The target is the ribonuclease VapC from a bacterium of the candidate phyla. Its site is a largely nonpolar patch formed by helix, strand and loop residues.

Target sequence: MACAGPMSRILVDSSIWIEFFRRPSAPVSLVLDGLLAHRLVCTTGVIKGEVVPGARTPKDFRRLKRLFDALPLAPERDGFWTHVTRFQYRLRRNGILDIGIPDLMVATVAIQNRKTLFSADEDFPRMAPFIPLRLFTP

Starting minibinder, 71 residues: DDLEAAQMVALVVFLKNYVPLFTEEEYKKTIKRLNELEKEIKEKGLAEEFSSVFEFFKKVEKEAKKIMASK

Folding the sequences together gives this model.
């Protein structure tokens, strides 16, 4: 087990991973490949749980599991669910009513671990004005 | 935010993969920005930590110069 350190600053969400596997030559996929090569990427449990089960065969499942198990982990930290509930409340009070718990868990992990989130999901830019979420824009 | 290394990697990736399509102006601006990112990383005392990113840039820049010269 390896906890995500300062060097693995980029938390990559499911939307980027899906694009990486579907279209490996897309610009975002090439960026992810570079970030992986230079050990700048971390992951977390929610993202593993969204991505690894998407494998089509047992062989692909073992390959994805090995990949994600080798990535530094950004863990849920003390007070995680308190932060999730407070962030959701803040978003709702500011008119953002449609953020699902998984996306909010990802944002909270990024915040707690001082990671910057790489995502193609439009929900995260909508959150960023109201919670201390940082977004990576390559 | 101190993401200069990640920004540098992304930009070197774009240089590596798309330099045949660059104009001279785009190439110069890209090289200038890459040099700025390298300087910023070094000024933060992180040169040794990110030496692999600097090596990546140097290798890609060498090849990119050949491609631009052949246009």
């Amino acid at each position: 087990m390896a906890c995500a350190g300062p060097m693995s600053r980029i938390l990559v969400d499911s939307s980027i991973w899906i694009e990486f596997f579907r279209r490996p030559s897309a610009p975002v996929s090439l960026v992810l490949d570079g970030l992986l090569a230079h050990r700048l990427v971390c992951t977390t449990g929610v993202i593993k749980g969204e991505v690894v089960p998407g494998a089509r065969t047992p062989k692909d499942f073992r390959r994805l599991k090995r990949l994600f198990d080798a990535l530094p982990l950004a863990p849920e930290r003390d007070g995680f669910w308190t932060h999730v509930t407070r962030f959701q409340y803040r978003l709702r009070r500011n008119g953002i009513l449609d953020i699902g718990i998984p996306d909010l868990m990802v944002a909270t992990v990024a915040i707690q671990n001082r990671k910057t989130l790489f995502s193609a999901d439009e929900d995260f830019p909508r959150m960023a004005p109201f919670i201390p979420l940082r977004l990576f824009t390559p | 935010d101190d993401l200069e290394a990640a920004q540098m990697v992304a930009l070197v990736v774009f240089l590596k993969n798309y330099v045949p399509l660059f104009t001279e102006e785009e190439y110069k601006k890209t090289i200038k920005r890459l040099n700025e990112l390298e300087k910023e990383i070094k000024e933060k005392g992180l040169a040794e930590e990110f030496s692999s990113v600097f090596e990546f840039f140097k290798k890609v820049e060498k090849e990119a110069k050949k491609i631009m010269a052949s246009k």

Every structure here, and every gain, loss or lack of change, is estimated by computation rather than measured.

The binder's first helix lies across target Ile10, Leu30, Val31, Leu35 and Phe136, while its third meets target Met7 and His38. Each variant is made from, and compared with, the working design, meaning the best so far. Substitutions are always in the binder.

Problem: Binder Asp1 forms a salt bridge with target Arg134, and binder Ala6 rests against target Ile10 and Phe136. What do D1N and A6L do?

Solution: They bring a large predicted loss and are dropped. No reliable binding arrangement emerges. Asparagine lacks the charge for a salt bridge, and leucine may crowd a space suited to alanine.

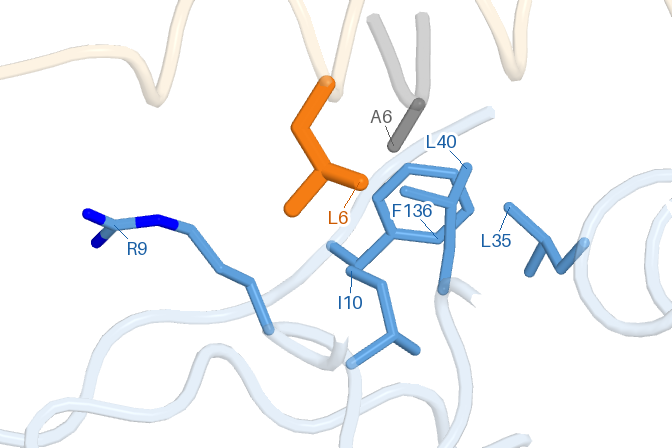
A6L near target Ile10 and Phe136, with the old side chain gray, the new one orange and target residues blue. The close-ups each come from a single predicted structure, whose polar contacts are dashed; some don't hold up in repeat predictions, and the text doesn't count them.

Problem: Binder Leu3 touches target Arg9 and Thr116, while binder Phe14 and Val53 meet target Val31 and His38, respectively. How do L3H, F14W and V53L fare?

Solution: The predicted loss is large, and the working design stands. The binder's placement becomes uncertain. Histidine adds polarity and the other two add bulk, either of which could disturb the packing.

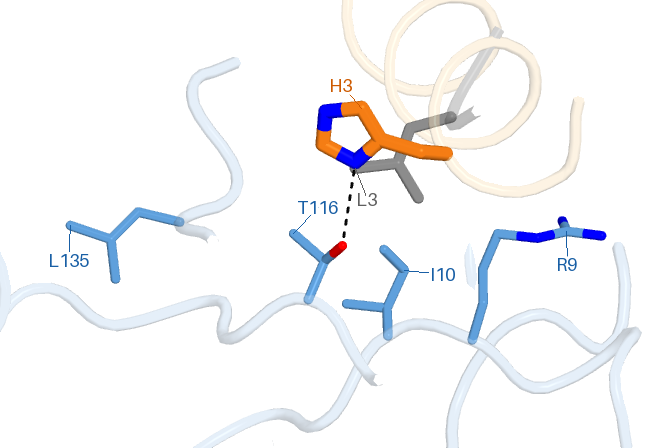
L3H beside target Arg9, Ile10 and Thr116.

Problem: Binder Asp2 lies against target Arg9 with a backbone hydrogen bond, and binder Ser52 hydrogen-bonds to target His38. What follows from D2E and S52L?

Solution: A large predicted loss follows, so neither is kept. New contacts cannot be assigned, but leucine has no hydroxyl to offer the histidine, which may contribute.

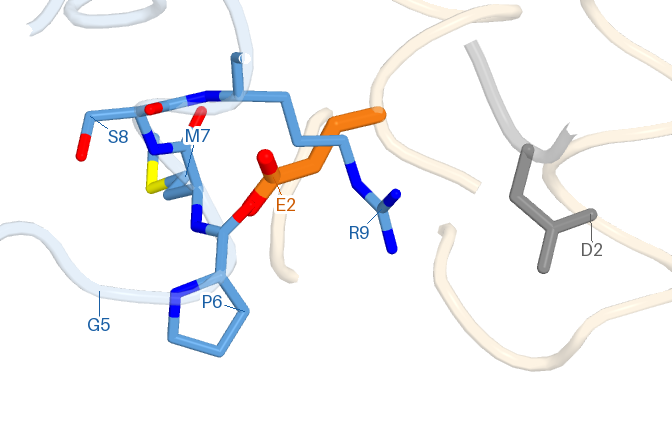
D2E overlaid on the earlier pose, near target Met7, Ser8 and Arg9.

Problem: Binder Val9 nestles among target Gly34, Leu35, His38 and Leu40. What if V9N accompanies D1Q and F14W, at the contacts with target Arg134 and Val31?

Solution: This variant is discarded with a large predicted loss. It finds no dependable fit. One plausible cost is burying asparagine's polar amide where valine covers a mostly nonpolar surface.

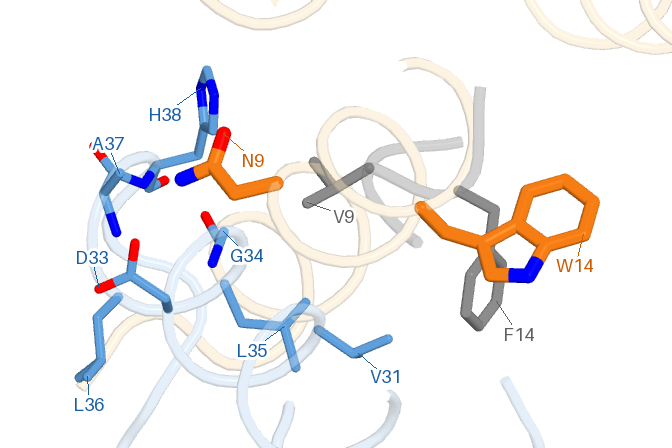
V9N and F14W overlaid on the earlier pose, near target Val31, Gly34, Leu35 and His38.

Problem: Binder Asp2, Tyr18 and Phe50 touch target Arg9, Leu30 and Met7, respectively. What comes of D2F, Y18E and F50W?

Solution: The result is a large predicted loss, and none is retained. The complex is too uncertain to interpret, though glutamate seems a poor partner for leucine, and the added bulk may be hard to accommodate.

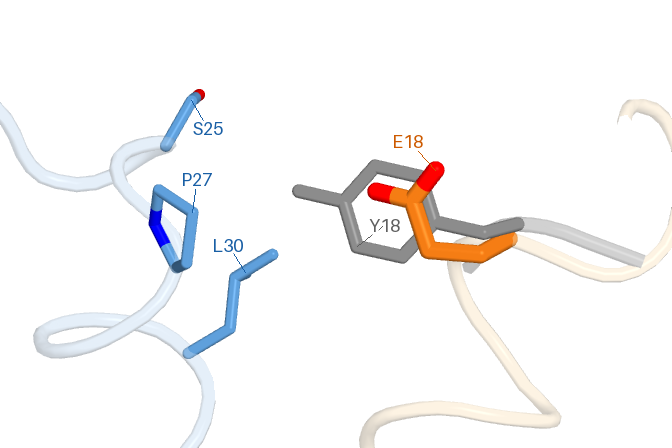
Y18E overlaid on the earlier pose, near target Ser25, Pro27 and Leu30.

Problem: L3Y puts a ring where leucine meets target Arg9 and Thr116, and Y18F removes a hydroxyl from the ring on target Leu30. Which way does the prediction move?

Solution: It moves to a large loss, leaving the working design unchanged. No trustworthy contacts remain to inspect. Like histidine earlier, tyrosine may fit position 3 poorly, although neither is tested alone.

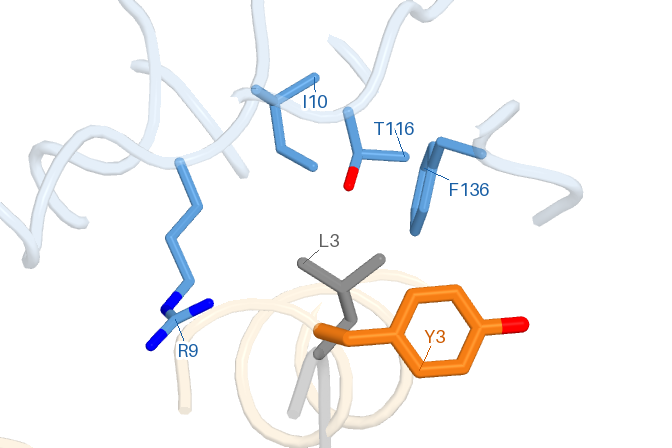
L3Y overlaid on the earlier pose, near target Arg9, Ile10 and Thr116.

Problem: Binder Ala10 sits against target Val31 and Pro138, while binder Val13 and Glu49 touch target Leu30 and Met7, respectively. What about A10L, V13A and E49L?

Solution: Together they give a large predicted loss and are set aside. The binder has no clear seat. Enlarging one side chain and shrinking another a turn away may keep the first helix from lying flat.

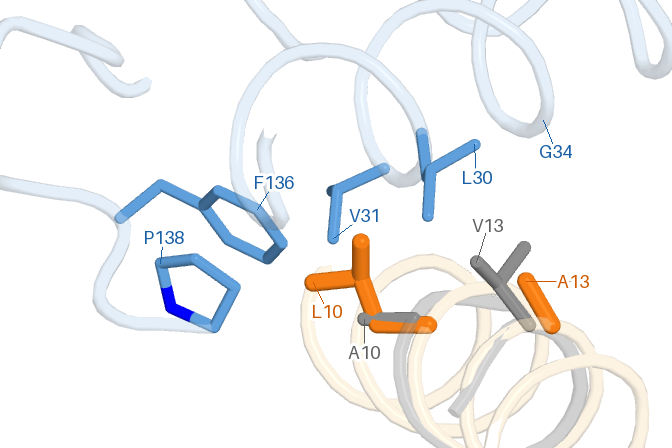
A10L and V13A overlaid on the earlier pose, near target Leu30, Val31 and Pro138.

Problem: D1S and D2N neutralize the residues touching target Arg134 and Arg9, and A6G removes the methyl on target Ile10 and Phe136. What is the effect?

Solution: A large predicted loss rules this variant out. Its position is unresolved. Attraction to the arginines may weaken, and glycine both offers less surface and tends to loosen helices.

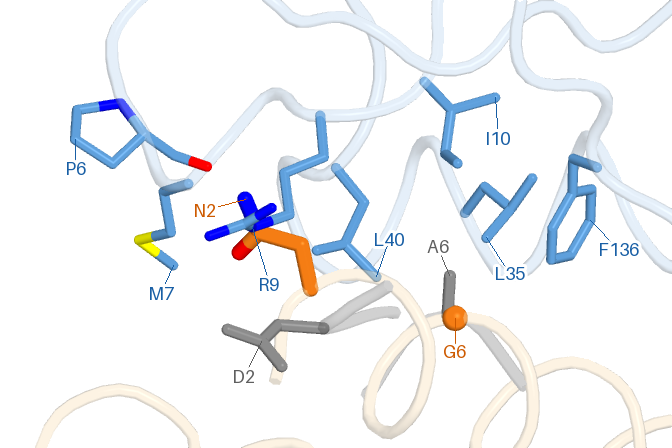
A6G and D2N overlaid on the earlier pose, near target Arg9, Ile10 and Phe136.

Problem: Binder Ala5 only grazes target Leu40, whereas binder Val13 leans on target Leu30. How do A5I and V13A compare with the working design?

Solution: They show a large predicted loss and are left behind. No convincing complex forms. Alanine may fall short of target Leu30, or isoleucine may crowd the interface's edge.

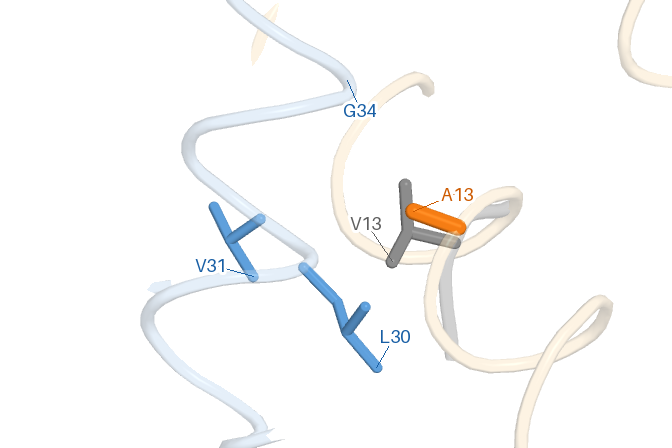
V13A beside target Leu30, Val31 and Gly34.

Problem: Binder Ala6 touches target Ile10 and Phe136, binder Ala10 touches target Val31 and Pro138, and binder Phe50 touches target Met7. What happens with A6G, A10V and F50Y?

Solution: The working design stays, as the predicted loss is large. The docking is uncertain. Glycine and valine both favor helices less than alanine does, so the first helix may suffer in stability as well as fit.

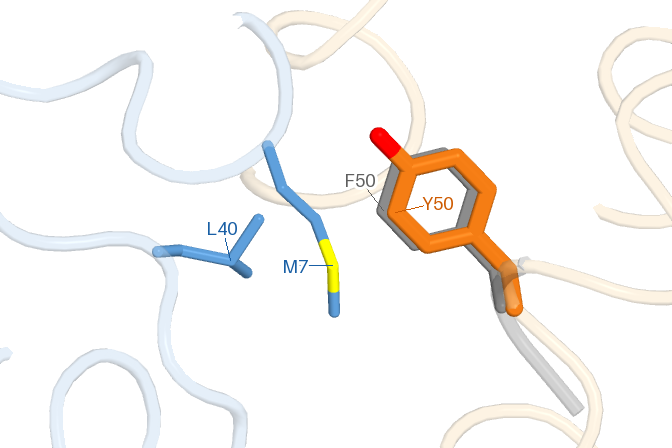
F50Y overlaid on the earlier pose, near target Met7 and Leu40.

Problem: Binder Phe56 lies against target His38. What if F56M joins D1N, at the salt bridge to target Arg134, and A5R, at the faint contact with target Leu40?

Solution: All three are dropped after a large predicted loss. The geometry is too doubtful to reveal why. A more positive binder tip might be repelled by the target's arginines, and methionine lacks a flat ring for the histidine.

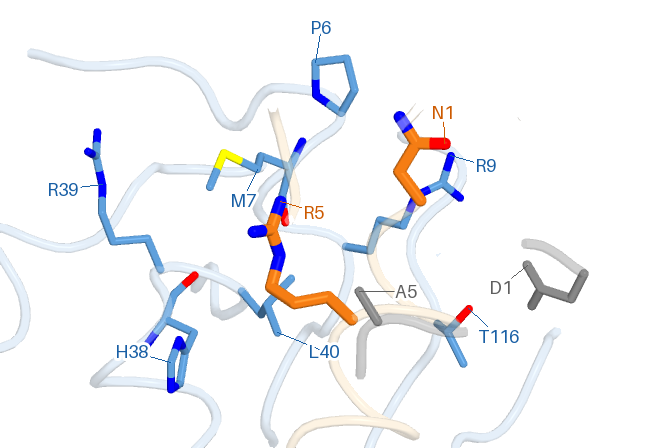
D1N and A5R overlaid on the earlier pose, near target Arg9, Arg39 and Leu40.

Problem: L3V shortens the side chain on target Arg9 and Thr116. E43D and E48D shorten acidic residues in the second and third helices that have no lasting target contact. What results?

Solution: There is a predicted gain, and this becomes the working design. Binder Val3 keeps only the contact with target Thr116, and neither new aspartate engages the target steadily. Binder Asp1 now forms salt bridges with both target Arg9 and Arg134. A compact nonpolar residue may suit position 3, but the credit cannot be separated among the three substitutions.

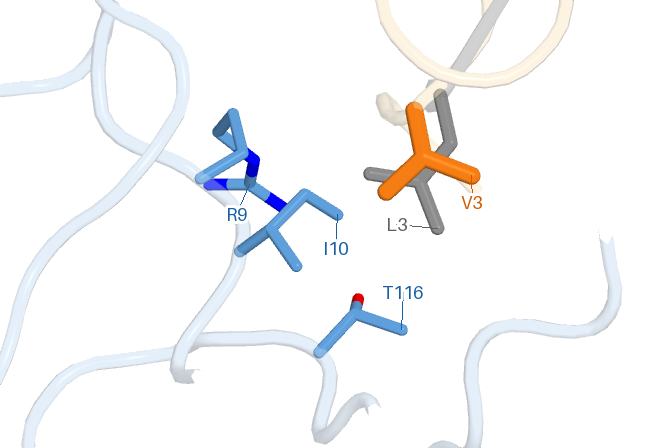
L3V beside target Arg9, Ile10 and Thr116.

Problem: With binder Asp1 pairing with both arginines and binder Ala6 still on target Ile10 and Phe136, what do D1L and A6I bring?

Solution: They bring a large predicted loss and go no further. No binding mode is well defined. Leucine cannot form salt bridges, and isoleucine may overfill position 6, where larger and smaller replacements alike accompany losses.

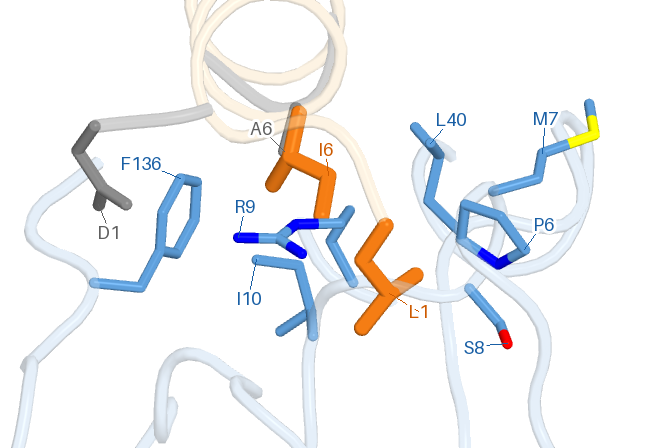
D1L and A6I overlaid on the earlier pose, near target Arg9, Ile10 and Phe136.

Problem: D1R reverses the charge facing target Arg9 and Arg134, A10N adds an amide by target Val31 and Pro138, and F56M replaces the ring on target His38. How does this variant do?

Solution: It suffers a large predicted loss and is rejected. The binder cannot be placed reliably. Charge repulsion and a larger, polar group in a tight nonpolar spot are both reasonable suspects.

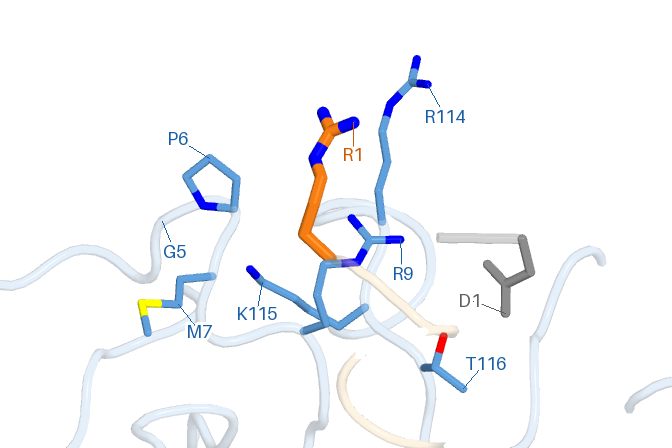
D1R overlaid on the earlier pose, near target Arg9, Arg114 and Lys115.

Problem: Binder Ala5 brushes target Leu40, binder Ala10 meets target Val31 and Pro138, and binder Tyr18 now just skims target Pro27 and Leu30. Where do A5V, A10L and Y18N lead?

Solution: They lead to a large predicted loss, so the working design holds. The new contacts are unknown, but crowding at position 10 would fit every variant that enlarges it.

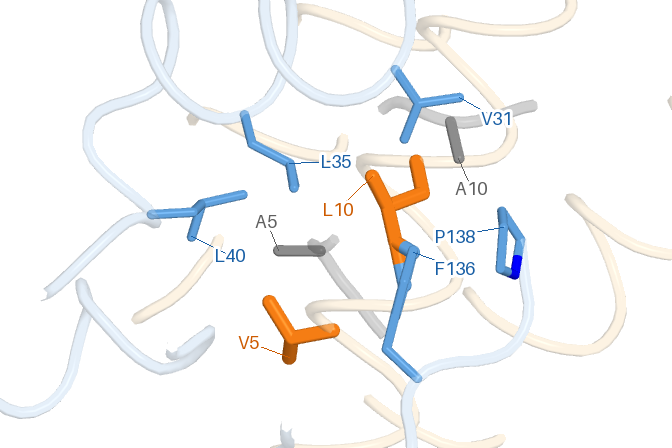
A10L and A5V near target Val31, Leu40 and Pro138.

Problem: A5M and A10R put long, flexible chains at those same alanines, one by target Leu40 and the other on target Val31 and Pro138. What is the outcome?

Solution: The loss is predicted to be large, and both are discarded. No settled interface appears. Despite its flexibility, arginine probably brings too much bulk and charge to this nonpolar contact.

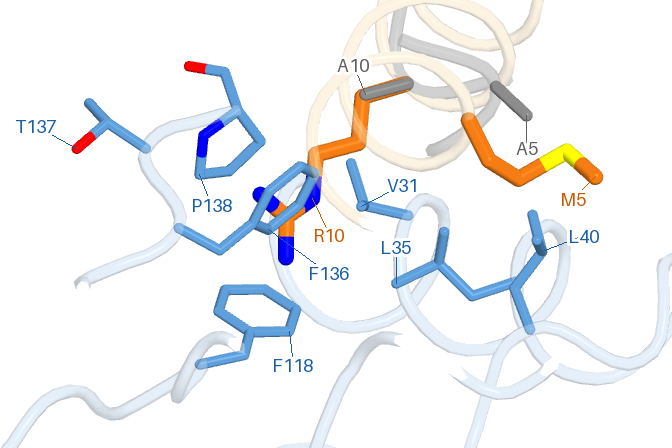
A10R and A5M overlaid on the earlier pose, near target Val31, Leu40 and Pro138.

Problem: Binder Glu49 and Val53 rest on target Met7 and His38, respectively, and binder Ala5 hardly reaches target Leu40. What do A5L, E49N and V53S change?

Solution: They produce a large predicted loss and are not carried forward. The binder's orientation is left in doubt. Serine may give the histidine too little nonpolar cover, though the other substitutions could matter as much.

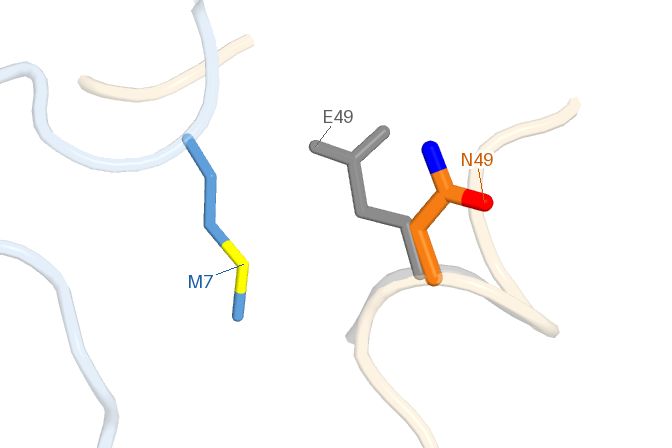
E49N overlaid on the earlier pose, near target Met7.

Problem: Binder Leu21, Leu34 and Ile67, one in each helix, make no persistent contact with the target. What do L21K, L34I and I67V do?

Solution: They yield a predicted gain and join the working design. The new residues also lack stable target contacts, and binder Asp1 loses its salt bridge to target Arg9. The contacts do not explain this gain, which may arise within the binder's own fold.

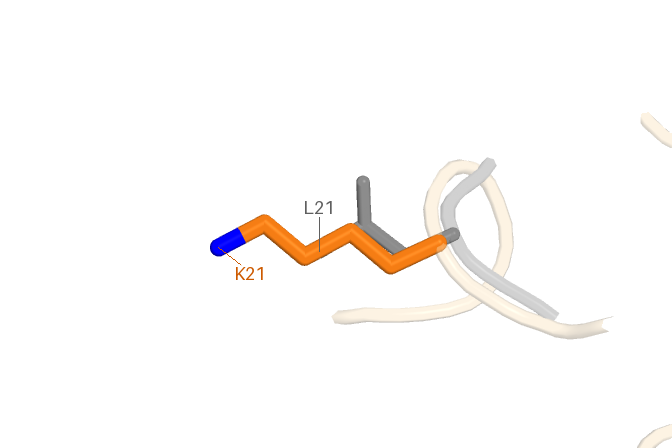
L21K, with no target residue close enough to draw.

Problem: Binder Phe22, in a loop, and binder Glu40, in the second helix, have no regular partner on the target. How do F22Y and E40L fare?

Solution: The pair is kept, with a predicted gain. Neither new residue holds a target contact, but binder Phe14 now also reaches target Pro27. An indirect adjustment of the first helix is possible, and either substitution could be responsible.

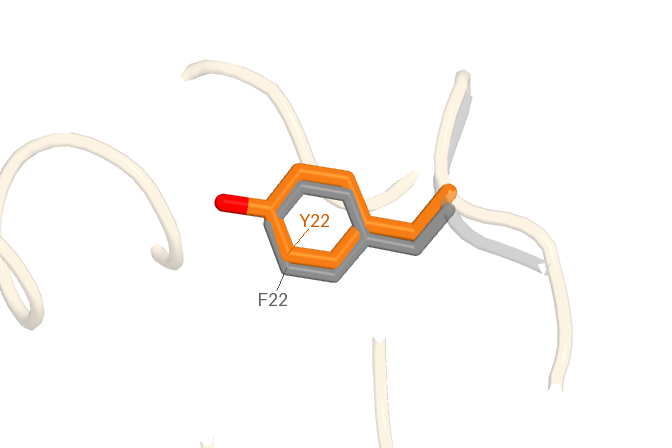
F22Y, with no target residue close enough to draw.

This last variant is the best overall, carrying L3V, L21K, F22Y, L34I, E40L, E43D, E48D and I67V. It shows a large predicted gain over the start, and its interface is modelled with confidence.

Final sequence: DDVEAAQMVALVVFLKNYVPKYTEEEYKKTIKRINELEKLIKDKGLADEFSSVFEFFKKVEKEAKKVMASK

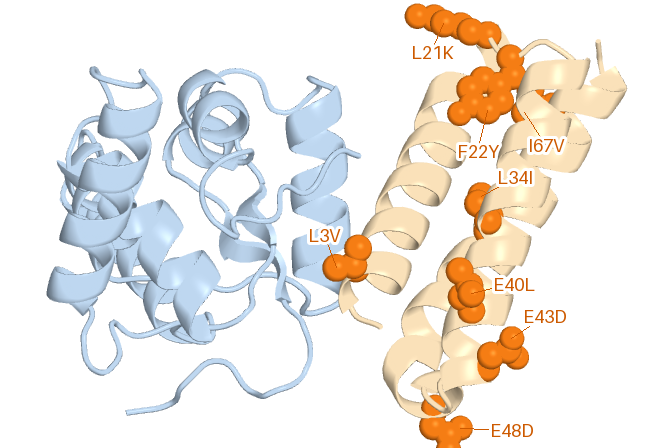
The final complex, with the target pale blue, the binder pale orange and side chains that differ from the start as orange spheres.

The predictions favor a first helix with a closely fitting nonpolar face. Small binder residues Ala6 and Ala10 sit against target Ile10 and Phe136, and target Val31 and Pro138, respectively. Compact valines at binder positions 3, 9 and 13 cover, in turn, target Thr116, the Gly34, Leu35 and His38 cluster, and Leu30. The ring of binder Phe14 spans target Pro27, Val31 and Pro138, while polar binder Asp2, Gln7 and Asn17 border the face. From the third helix, the Ser52 hydroxyl and nonpolar Val53 and Phe56 surround target His38, and binder Glu49 and Phe50 meet target Met7 and Leu40.

The predictions disfavor variants that enlarge binder Ala5, resize Ala6 or Ala10, trim Val13, put a ring at position 3, or alter the residues around target His38. They also favor keeping the binder's acidic tip, although Asp1 is not among the final contacts. Because substitutions always come in groups, these preferences remain inferences. The predicted gains come from preserving the contact face almost intact while changing residues away from it.